Client: The target is the Yersinia fimbrial protein MyfA: MNMKKFVKKPLAIAVLMLASGGMVNMVHAEPTVINSKDISATKTVKEGGSFSVEFKATENEIVSGKLDADTPAFHLVMSDSGEHKGWNVRPTGASEGGQMVSADGTRVDLHTNELSWDNDHWWIDDGSERVEATFFLAAGDEVKAGEYQFTGRVEEYVE

The starting antibody Fv, numbered sequentially along its heavy (HC) and light (LC) chains, is: VH: EVQLLESGGGLVQPGGSLRLSCAASGFTFSKHIMAWVRQAPGKGLEWVSRIRGSAGFTHYADSVKGRFTISRDNSKNTLYLQMNSLRAEDTAVYYCAGLAGPSDRGIRGPPYNFIAHWGQGTLVTVSS VL: DIQMTQSPSSLSASVGDRVTITCRASQSISDYLAWYQQKPGKAPKLLIYKASYLQTGVPSRFSGSGSGTEFSLTISGLQPDDFATYYCQQSNSLPWTFGQGTKVEIK

Co-folded model of the target and the binder:
């Protein structure tokens, strides 16, 4: 006899590993790699409910140097058809302060026009079923080549 | 373009009450944290309270906690400060303050907790 | 609470002078520091945010620097419009706290 478990709707924690960058190719007995793009996707098996979060690197390539325009880096979708008041997006770990961070410790600020900031996290009062935000690097920033990661936690609130 | 217009200041006896209002325009009020900052005559600036959202996420300076209540009405673009049990040391110019947020085109976007917008101030005098 | 200490409390300077105001935090505030200018009888005005970024419309003779616990505001080539009181403010943690102010007066 199979028993199905129903669990309370949890606050989903999306752990996303996002990386982009170019590689210097080294040729030996293997094919020469002249470009690379890391891919990652998360498939969420939901606890019984409508809550979901999707966070992905944008598909545009970013070339090192001084940026001539606001340049997308990540896209976030937060969804719940259930009643709620809003969302928090909290940078965690090395990303505290709202930054993406490379393995060598280079930090680049992330900006968004859709969410506000409160002390140590982004927020929005929005009870609609679907909320999206694009995180971008600001025009004029100097960006070093590398693989950058952002880690954070999405919180849904009902105040 | 952005305007913050305070009202409700005046003379009140110790133990009295006042309610300050701040009418806001020129930005998307509901997306910005709002605050009150005061300045006693001849003194520096002191943060009093802040509010995020229409019903929660409020914080107060210890000197006013339990006596002052910050609130907002996003449908009227108005910030409030209810001041009860007033004391002589509450005598100050009270400024309505709007933190930087998504409406501020000249500021690089979040994550900043800085006051981008100040009202003209309203004087509260607590004197017996 | 994070204490913000400005130095000097006041200074006298002439038009054209280079002046520097310092602000020290009692613990690290990263770069979460703003500078405000206040003229007598007026509301404060944001000059610099995140330690070094100029607010739109602020003249380029103003500059900010520092991180951690030590910060400075520099005015290169002081103008008559710059005689005012200047405040630093940390936004790293609540309660948000201001320096005591630095009054810049004409000599």
């Amino acid at each position: 006899m199979n028993m199905k478990k129903f669990v309370k709707k949890p606050l989903a924690i999306a752990v996303l590993m996002l990386a982009s960058g170019g590689m210097v190719n080294m040729v030996h007995a293997e094919p020469t790699v002249i470009n690379s793009k890391d891919i990652s996707a998360t498939k969420t098996v939901k606890e019984g409910g409508s809550f979901s979060v999707e966070f992905k690197a944008t598909e545009n390539e970013i070339v090192s140097g001084k940026l001539d325009a606001d340049t997308p880096a990540f896209h976030l979708v937060m969804s719940d058809s259930g009643e709620h008041k809003g969302w928090n997006v909290r940078p965690t770990g090395a990303s505290e302060g709202g930054q993406m961070v490379s393995a060598d410790g280079t930090r680049v600020d992330l900006h968004t026009n859709e969410l506000s900031w409160d002390n140590d996290h982004w927020w929005i009062d929005d009870g609609s079923e679907r909320v999206e935000a694009t995180f971008f690097l600001a025009a004029g920033d100097e960006v070093k080549a590398g693989e950058y990661q952002f880690t954070g936690r999405v919180e849904e609130y009902v105040e | 373009e952005v305007q913050l217009l305070e009202s409700g200041g005046g003379l009140v006896q110790p133990g009295g009450s006042l309610r300050l209002s701040c009418a806001a325009s020129g930005f998307t009020f509901s997306k910005h944290i709002m605050a009150w900052v005061r300045q006693a005559p001849g003194k520096g600036l002191e943060w009093v309270s802040r509010i995020r959202g229409s019903a929660g996420f409020t914080h107060y300076a210890d000197s006013v906690k339990g006596r002052f209540t910050i609130s907002r009405d996003n449908s009227k673009n108005t910030l409030y400060l209810q001041m009860n049990s007033l004391r002589a040391e509450d005598t100050a110019v009270y400024y309505c303050a709007g933190l930087a947020g998504p409406s501020d085109r000249g500021i690089r976007g979040p994550p900043y907790n800085f006051i981008a917008h100040w009202g003209q101030g309203t004087l509260v005098t607590v004197s017996s | 609470d994070i204490q913000m200490t400005q130095s000097p409390s006041s200074l006298s300077a002439s038009v054209g002078d280079r002046v520097t105001i310092t602000c020290r935090a009692s613990q690290s505030i990263s770069d979460y520091l703003a500078w405000y200018q206040q003229k007598p009888g007026k509301a404060p005005k944001l000059l610099i945010y995140k330690a070094s970024y100029l607010q739109t419309g602020v003249p380029s003779r103003f500059s900010g620097s520092g991180s951690g616990t030590e910060f400075s505001l520099t005015i290169s080539g002081l103008q008559p419009d710059d005689f005012a009181t200047y405040y630093c403010q940390q936004s790293n943690s609540l309660p948000w706290t201001f320096g005591q102010g630095t009054k810049v007066e004409i000599k």

Consultant: All structures and binding changes here are computed predictions, not laboratory measurements.

Client: Could you assess whether HC p.Arg52Met makes this a better or a worse binder?

Consultant: A far worse binder, by prediction. HC Arg52 forms a salt bridge with target Asp118, lies against Trp123, and hydrogen-bonds to Asn88, His121 and Tyr157. The variant has no reliable placement, probably because methionine lacks arginine's charge and hydrogen-bond donors.

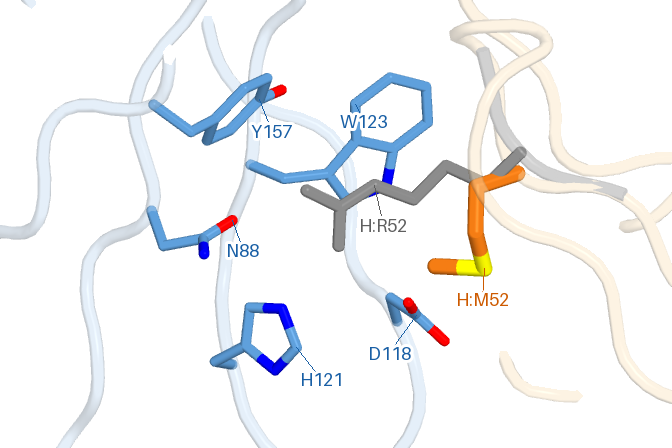
HC p.Arg52Met overlaid on the earlier pose, with the old side chain gray, the new one orange, and target Asn88, Asp118, His121, Trp123 and Tyr157 blue. Here and below, any dashes link polar atoms that lie close in one sampled model; only those that persist from model to model count as bonds in the text.

Client: Does the HC p.Ile33Trp/p.Gly56Tyr design hold the target more tightly?

Consultant: Seemingly not; its predicted grip loosens greatly. HC Ile33 rests against target Asp118 and Trp123, while HC Gly56 has no consistent contact. No trustworthy pose emerges. Tryptophan may crowd that patch, but either substitution could be responsible.

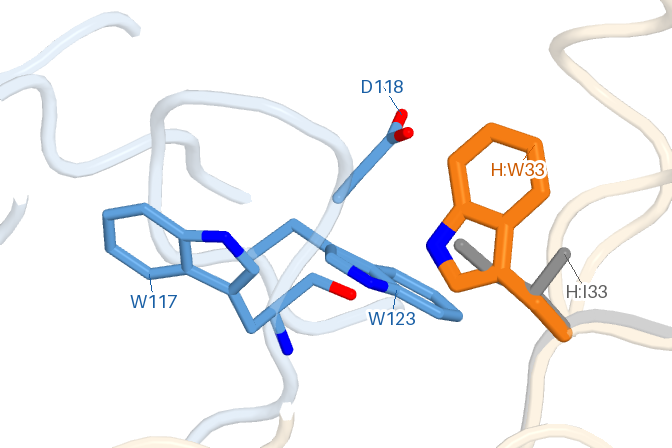
HC p.Ile33Trp overlaid on the earlier pose, beside target Trp117, Asp118 and Trp123.

Client: With HC p.Ser54His/p.Pro102Leu, is binding tightened or loosened?

Consultant: Greatly loosened, by the look of the prediction. HC Ser54 hydrogen-bonds to target Lys85, and HC Pro102 sits against target Ser116. Larger side chains may fit poorly, though without a dependable pose the cause stays unclear.

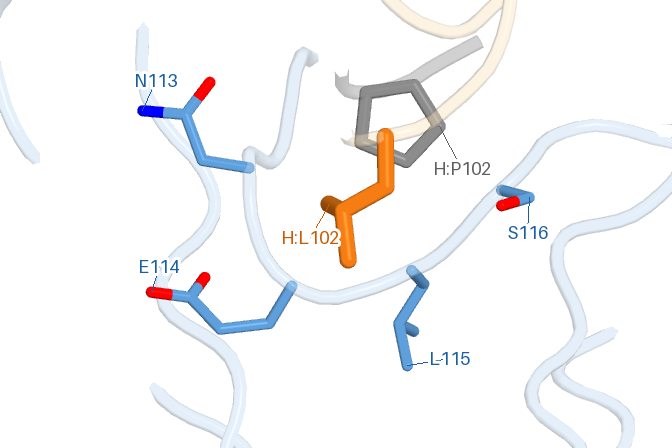
HC p.Pro102Leu with target Asn113, Glu114, Leu115 and Ser116.

Client: True or false: relative to the best design so far, HC p.Arg108Ile/LC p.Asp31Tyr would favor binding.

Consultant: True, as modelled. In CDR-H3, HC residue 108 trades a salt bridge with target Asp141 for packing against His111, Phe136 and Ala138, a patch that plausibly suits a nonpolar side chain. HC Pro110 gains backbone hydrogen bonds to target Thr112 and Trp122. LC residue 31 has no consistent contact before or after, but neither substitution is tested alone. Both carry forward.

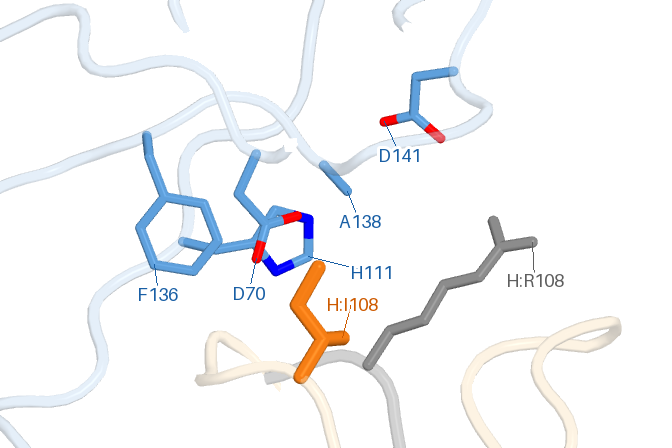
HC p.Arg108Ile with target Asp70, His111, Phe136, Ala138 and Asp141.

Client: In which direction does HC p.Ala55Leu/p.Pro110Val push binding?

Consultant: Downward, in the prediction. HC Leu55 reaches target Lys85 and Glu159, where alanine only grazes Glu159. HC Val110, however, rests on target His111, giving up proline's packing against Ser116, Trp117 and Trp122 and its backbone hydrogen bonds. That loss may outweigh the added contact.

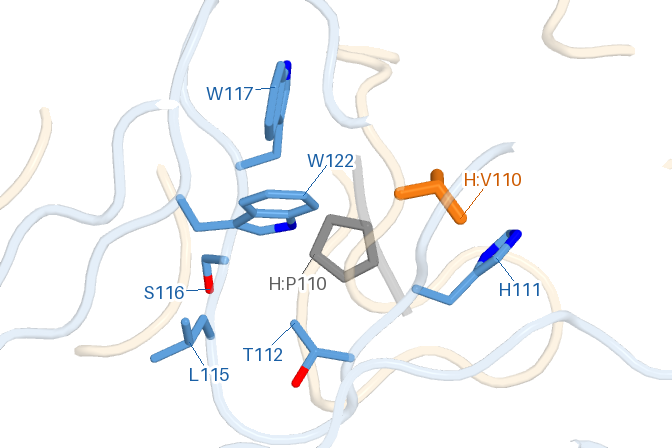
HC p.Pro110Val with target His111, Thr112, Ser116, Trp117 and Trp122.

Client: Does HC p.Pro102His make a better or a worse binder?

Consultant: A worse one is predicted. Proline nestles against target Glu114, Leu115 and Ser116, whereas histidine only skims them. HC Asn113 also loses its hydrogen bond to the backbone of target Trp117. The compact proline ring probably fits this stretch better.

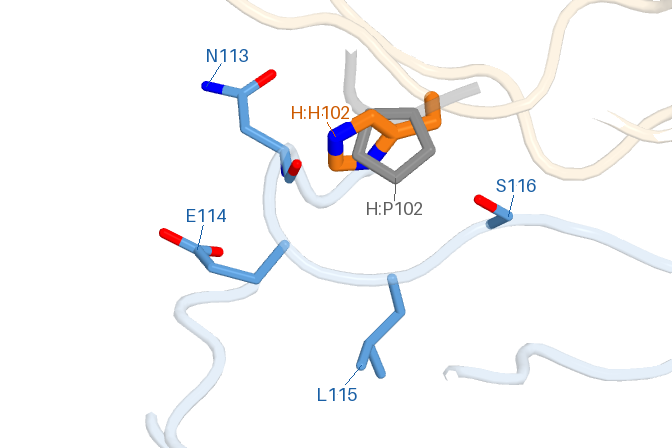
HC p.Pro102His with target Asn113, Glu114, Leu115 and Ser116.

Client: Does the HC p.Pro111Gly design hold on more tightly?

Consultant: Seemingly yes, as computed. Proline contacts target His111, Trp117 and Trp122, while glycine merely brushes Trp117. But the pose shifts: HC Ile107 settles against target Asp70 and His111, and HC Lys31 gains a salt bridge with target Glu114, although HC Ile108 leaves target His111 and Phe136. Glycine's flexibility may let CDR-H3 reseat itself. This substitution is kept.

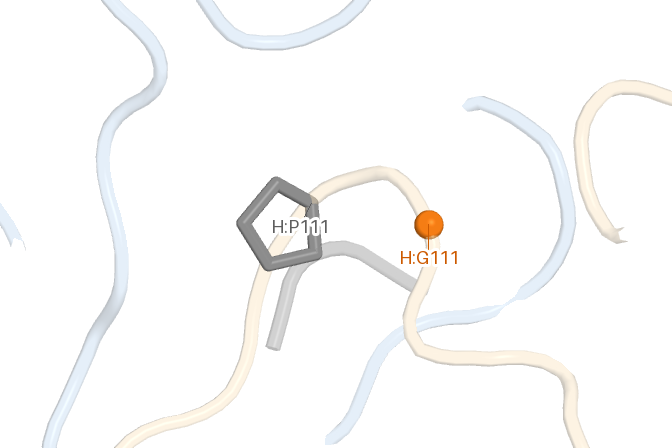
HC p.Pro111Gly, with the old binder overlaid on the new pose and no target residue near enough to draw.

Client: With HC p.Pro110Leu/LC p.Tyr53Ser, is binding tightened or loosened?

Consultant: Loosened sharply, the prediction suggests. HC Pro110 now lies against target Gly98, Asp109 and Trp117; leucine only grazes His111 and Trp117. LC Ser53 loses tyrosine's faint contact with target Ala139 and Asp141. The pose moves and HC Ile107 loses its new packing, perhaps because proline helps position the loop.

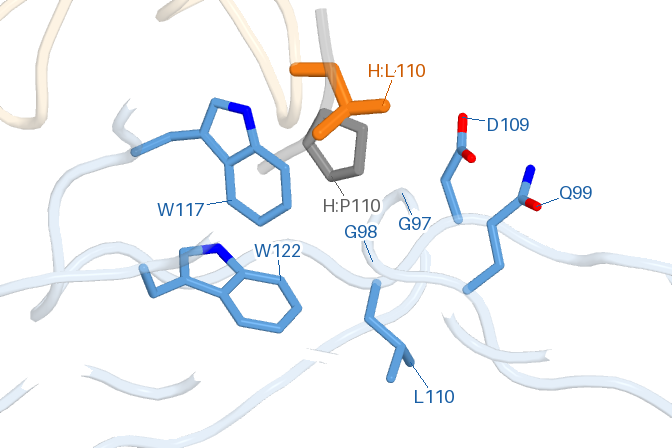
HC p.Pro110Leu with target Gly98, Asp109, Trp117 and neighboring residues.

Client: True or false: HC p.Asn113Pro/LC p.Tyr53Met would favor binding over the best design so far.

Consultant: False; it is expected to disfavor binding strongly. HC Asn113 hydrogen-bonds to the backbone of target Trp117 and Asn119. Proline keeps the Trp117 packing but cannot donate hydrogen bonds, a plausible cause. LC Met53 also lacks tyrosine's light contacts, so the blame may be shared.

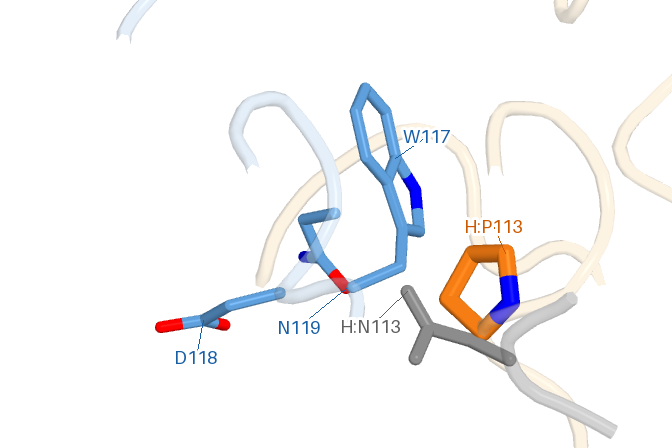
HC p.Asn113Pro with target Trp117, Asp118 and Asn119.

Client: In which direction does HC p.Ala55Val/p.Pro110Thr push binding?

Consultant: Steeply downward, as modelled. HC residue 55 stays in marginal contact. HC Thr110 hydrogen-bonds to the backbone of target Leu110 but forfeits proline's packing, and HC Ile107 again leaves target Asp70 and His111. The new bond apparently cannot compensate.

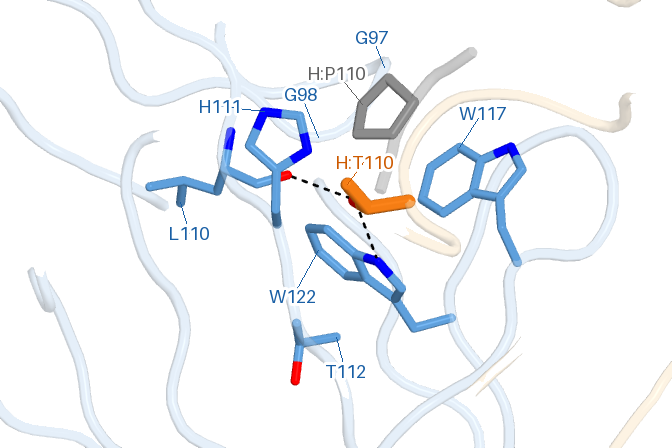
HC p.Pro110Thr with target Gly98, Leu110, His111, Trp117 and neighboring residues.

Client: Would you expect a better or a worse binder from HC p.Ile33Tyr/p.Arg52Met?

Consultant: A far worse one, by prediction, with no credible pose. Both original residues meet target Asp118 and Trp123. Removing that arginine is already damaging in the starting design, and tyrosine offers no rescue here.

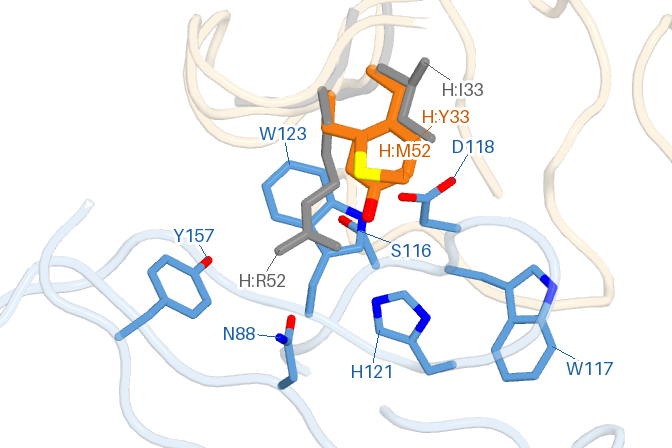
HC p.Ile33Tyr/p.Arg52Met overlaid on the earlier pose, near target Asn88, Asp118, His121, Trp123 and Tyr157.

Client: Does the LC p.Tyr32Trp design grip the target more tightly?

Consultant: Seemingly not; its computed grip is much looser. This CDR-L1 tyrosine hydrogen-bonds to target Asp109, while tryptophan finds no lasting contact. HC Arg52 also loses its bond to target Tyr157. The larger ring, lacking a hydroxyl, probably cannot reproduce tyrosine's bonding geometry.

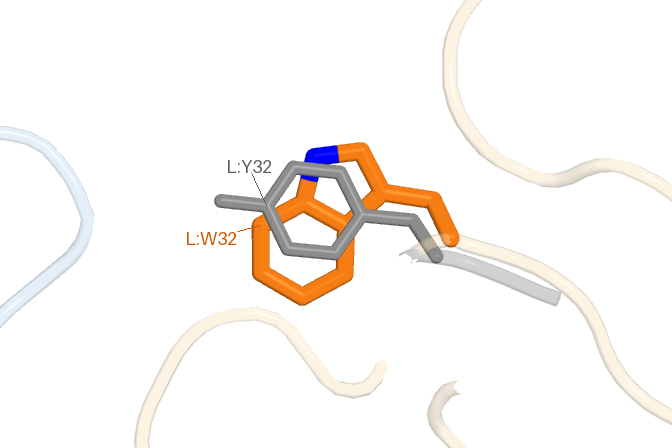
LC p.Tyr32Trp, with the old binder overlaid on the new pose and no target residue near enough to draw.

Client: With HC p.His32Ala/p.Gly109Leu, is binding tightened or loosened?

Consultant: Much loosened, going by the prediction. HC His32 brushes target Trp123, and HC Gly109 skims target Leu110, His111, Trp117 and Trp122. The variant cannot be placed reliably. Such light contacts explain little, though leucine may crowd the loop.

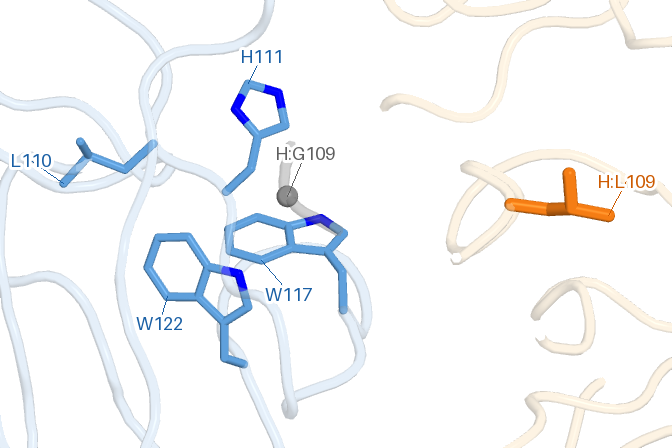
HC p.Gly109Leu overlaid on the earlier pose, beside target Leu110, His111, Trp117 and Trp122.

Client: True or false: HC p.Gly106Lys/p.Tyr112Asp would favor binding over the best design so far.

Consultant: True, as predicted, and both are kept. HC Lys106 grazes target Thr112 and Asn113, as glycine does. HC Asp112 touches target His111 less than tyrosine does, and HC Lys31 loses its salt bridge. The contacts do not explain this gain.

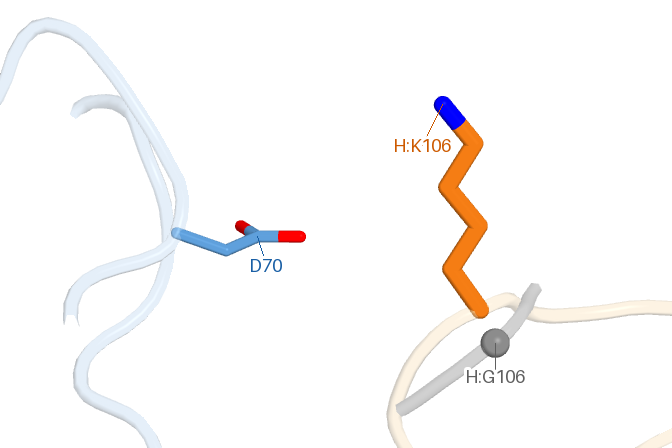
HC p.Gly106Lys with target Asp70.

Client: Which design is best overall?

Consultant: The one combining HC p.Gly106Lys/p.Arg108Ile/p.Pro111Gly/p.Tyr112Asp with LC p.Asp31Tyr. It has a confidently modelled interface and is predicted to bind far better than the start: VH: EVQLLESGGGLVQPGGSLRLSCAASGFTFSKHIMAWVRQAPGKGLEWVSRIRGSAGFTHYADSVKGRFTISRDNSKNTLYLQMNSLRAEDTAVYYCAGLAGPSDRKIIGPGDNFIAHWGQGTLVTVSS VL: DIQMTQSPSSLSASVGDRVTITCRASQSISYYLAWYQQKPGKAPKLLIYKASYLQTGVPSRFSGSGSGTEFSLTISGLQPDDFATYYCQQSNSLPWTFGQGTKVEIK

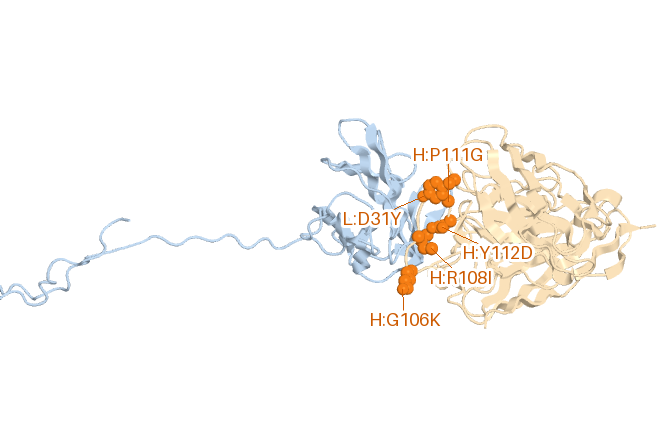
The final complex, with the target pale blue, the binder pale orange, and side chains differing from the start as orange spheres.

Client: What does MyfA want from a binder?

Consultant: The predictions favor HC Arg50 and Arg52 pairing with target Asp118, with aliphatic HC Ile33 against target Trp123. They favor nonpolar packing from CDR-H3: in the final pose, HC Ile107 occupies the target's His111, Phe136 and Ala138 patch, while HC Ile108 and Pro110 meet target Trp117, with flexible HC Gly111 alongside. Hydrogen bonds come from HC Asn113 to the target backbone, and from LC Tyr31 and Tyr32 to target Asp109.

They disfavor methionine at HC 52, histidine at HC 102 and tryptophan at LC 32. Replacing HC Pro110 or Asn113, or enlarging HC Ile33 or Gly109, also looks unfavorable, though that evidence comes only from paired substitutions.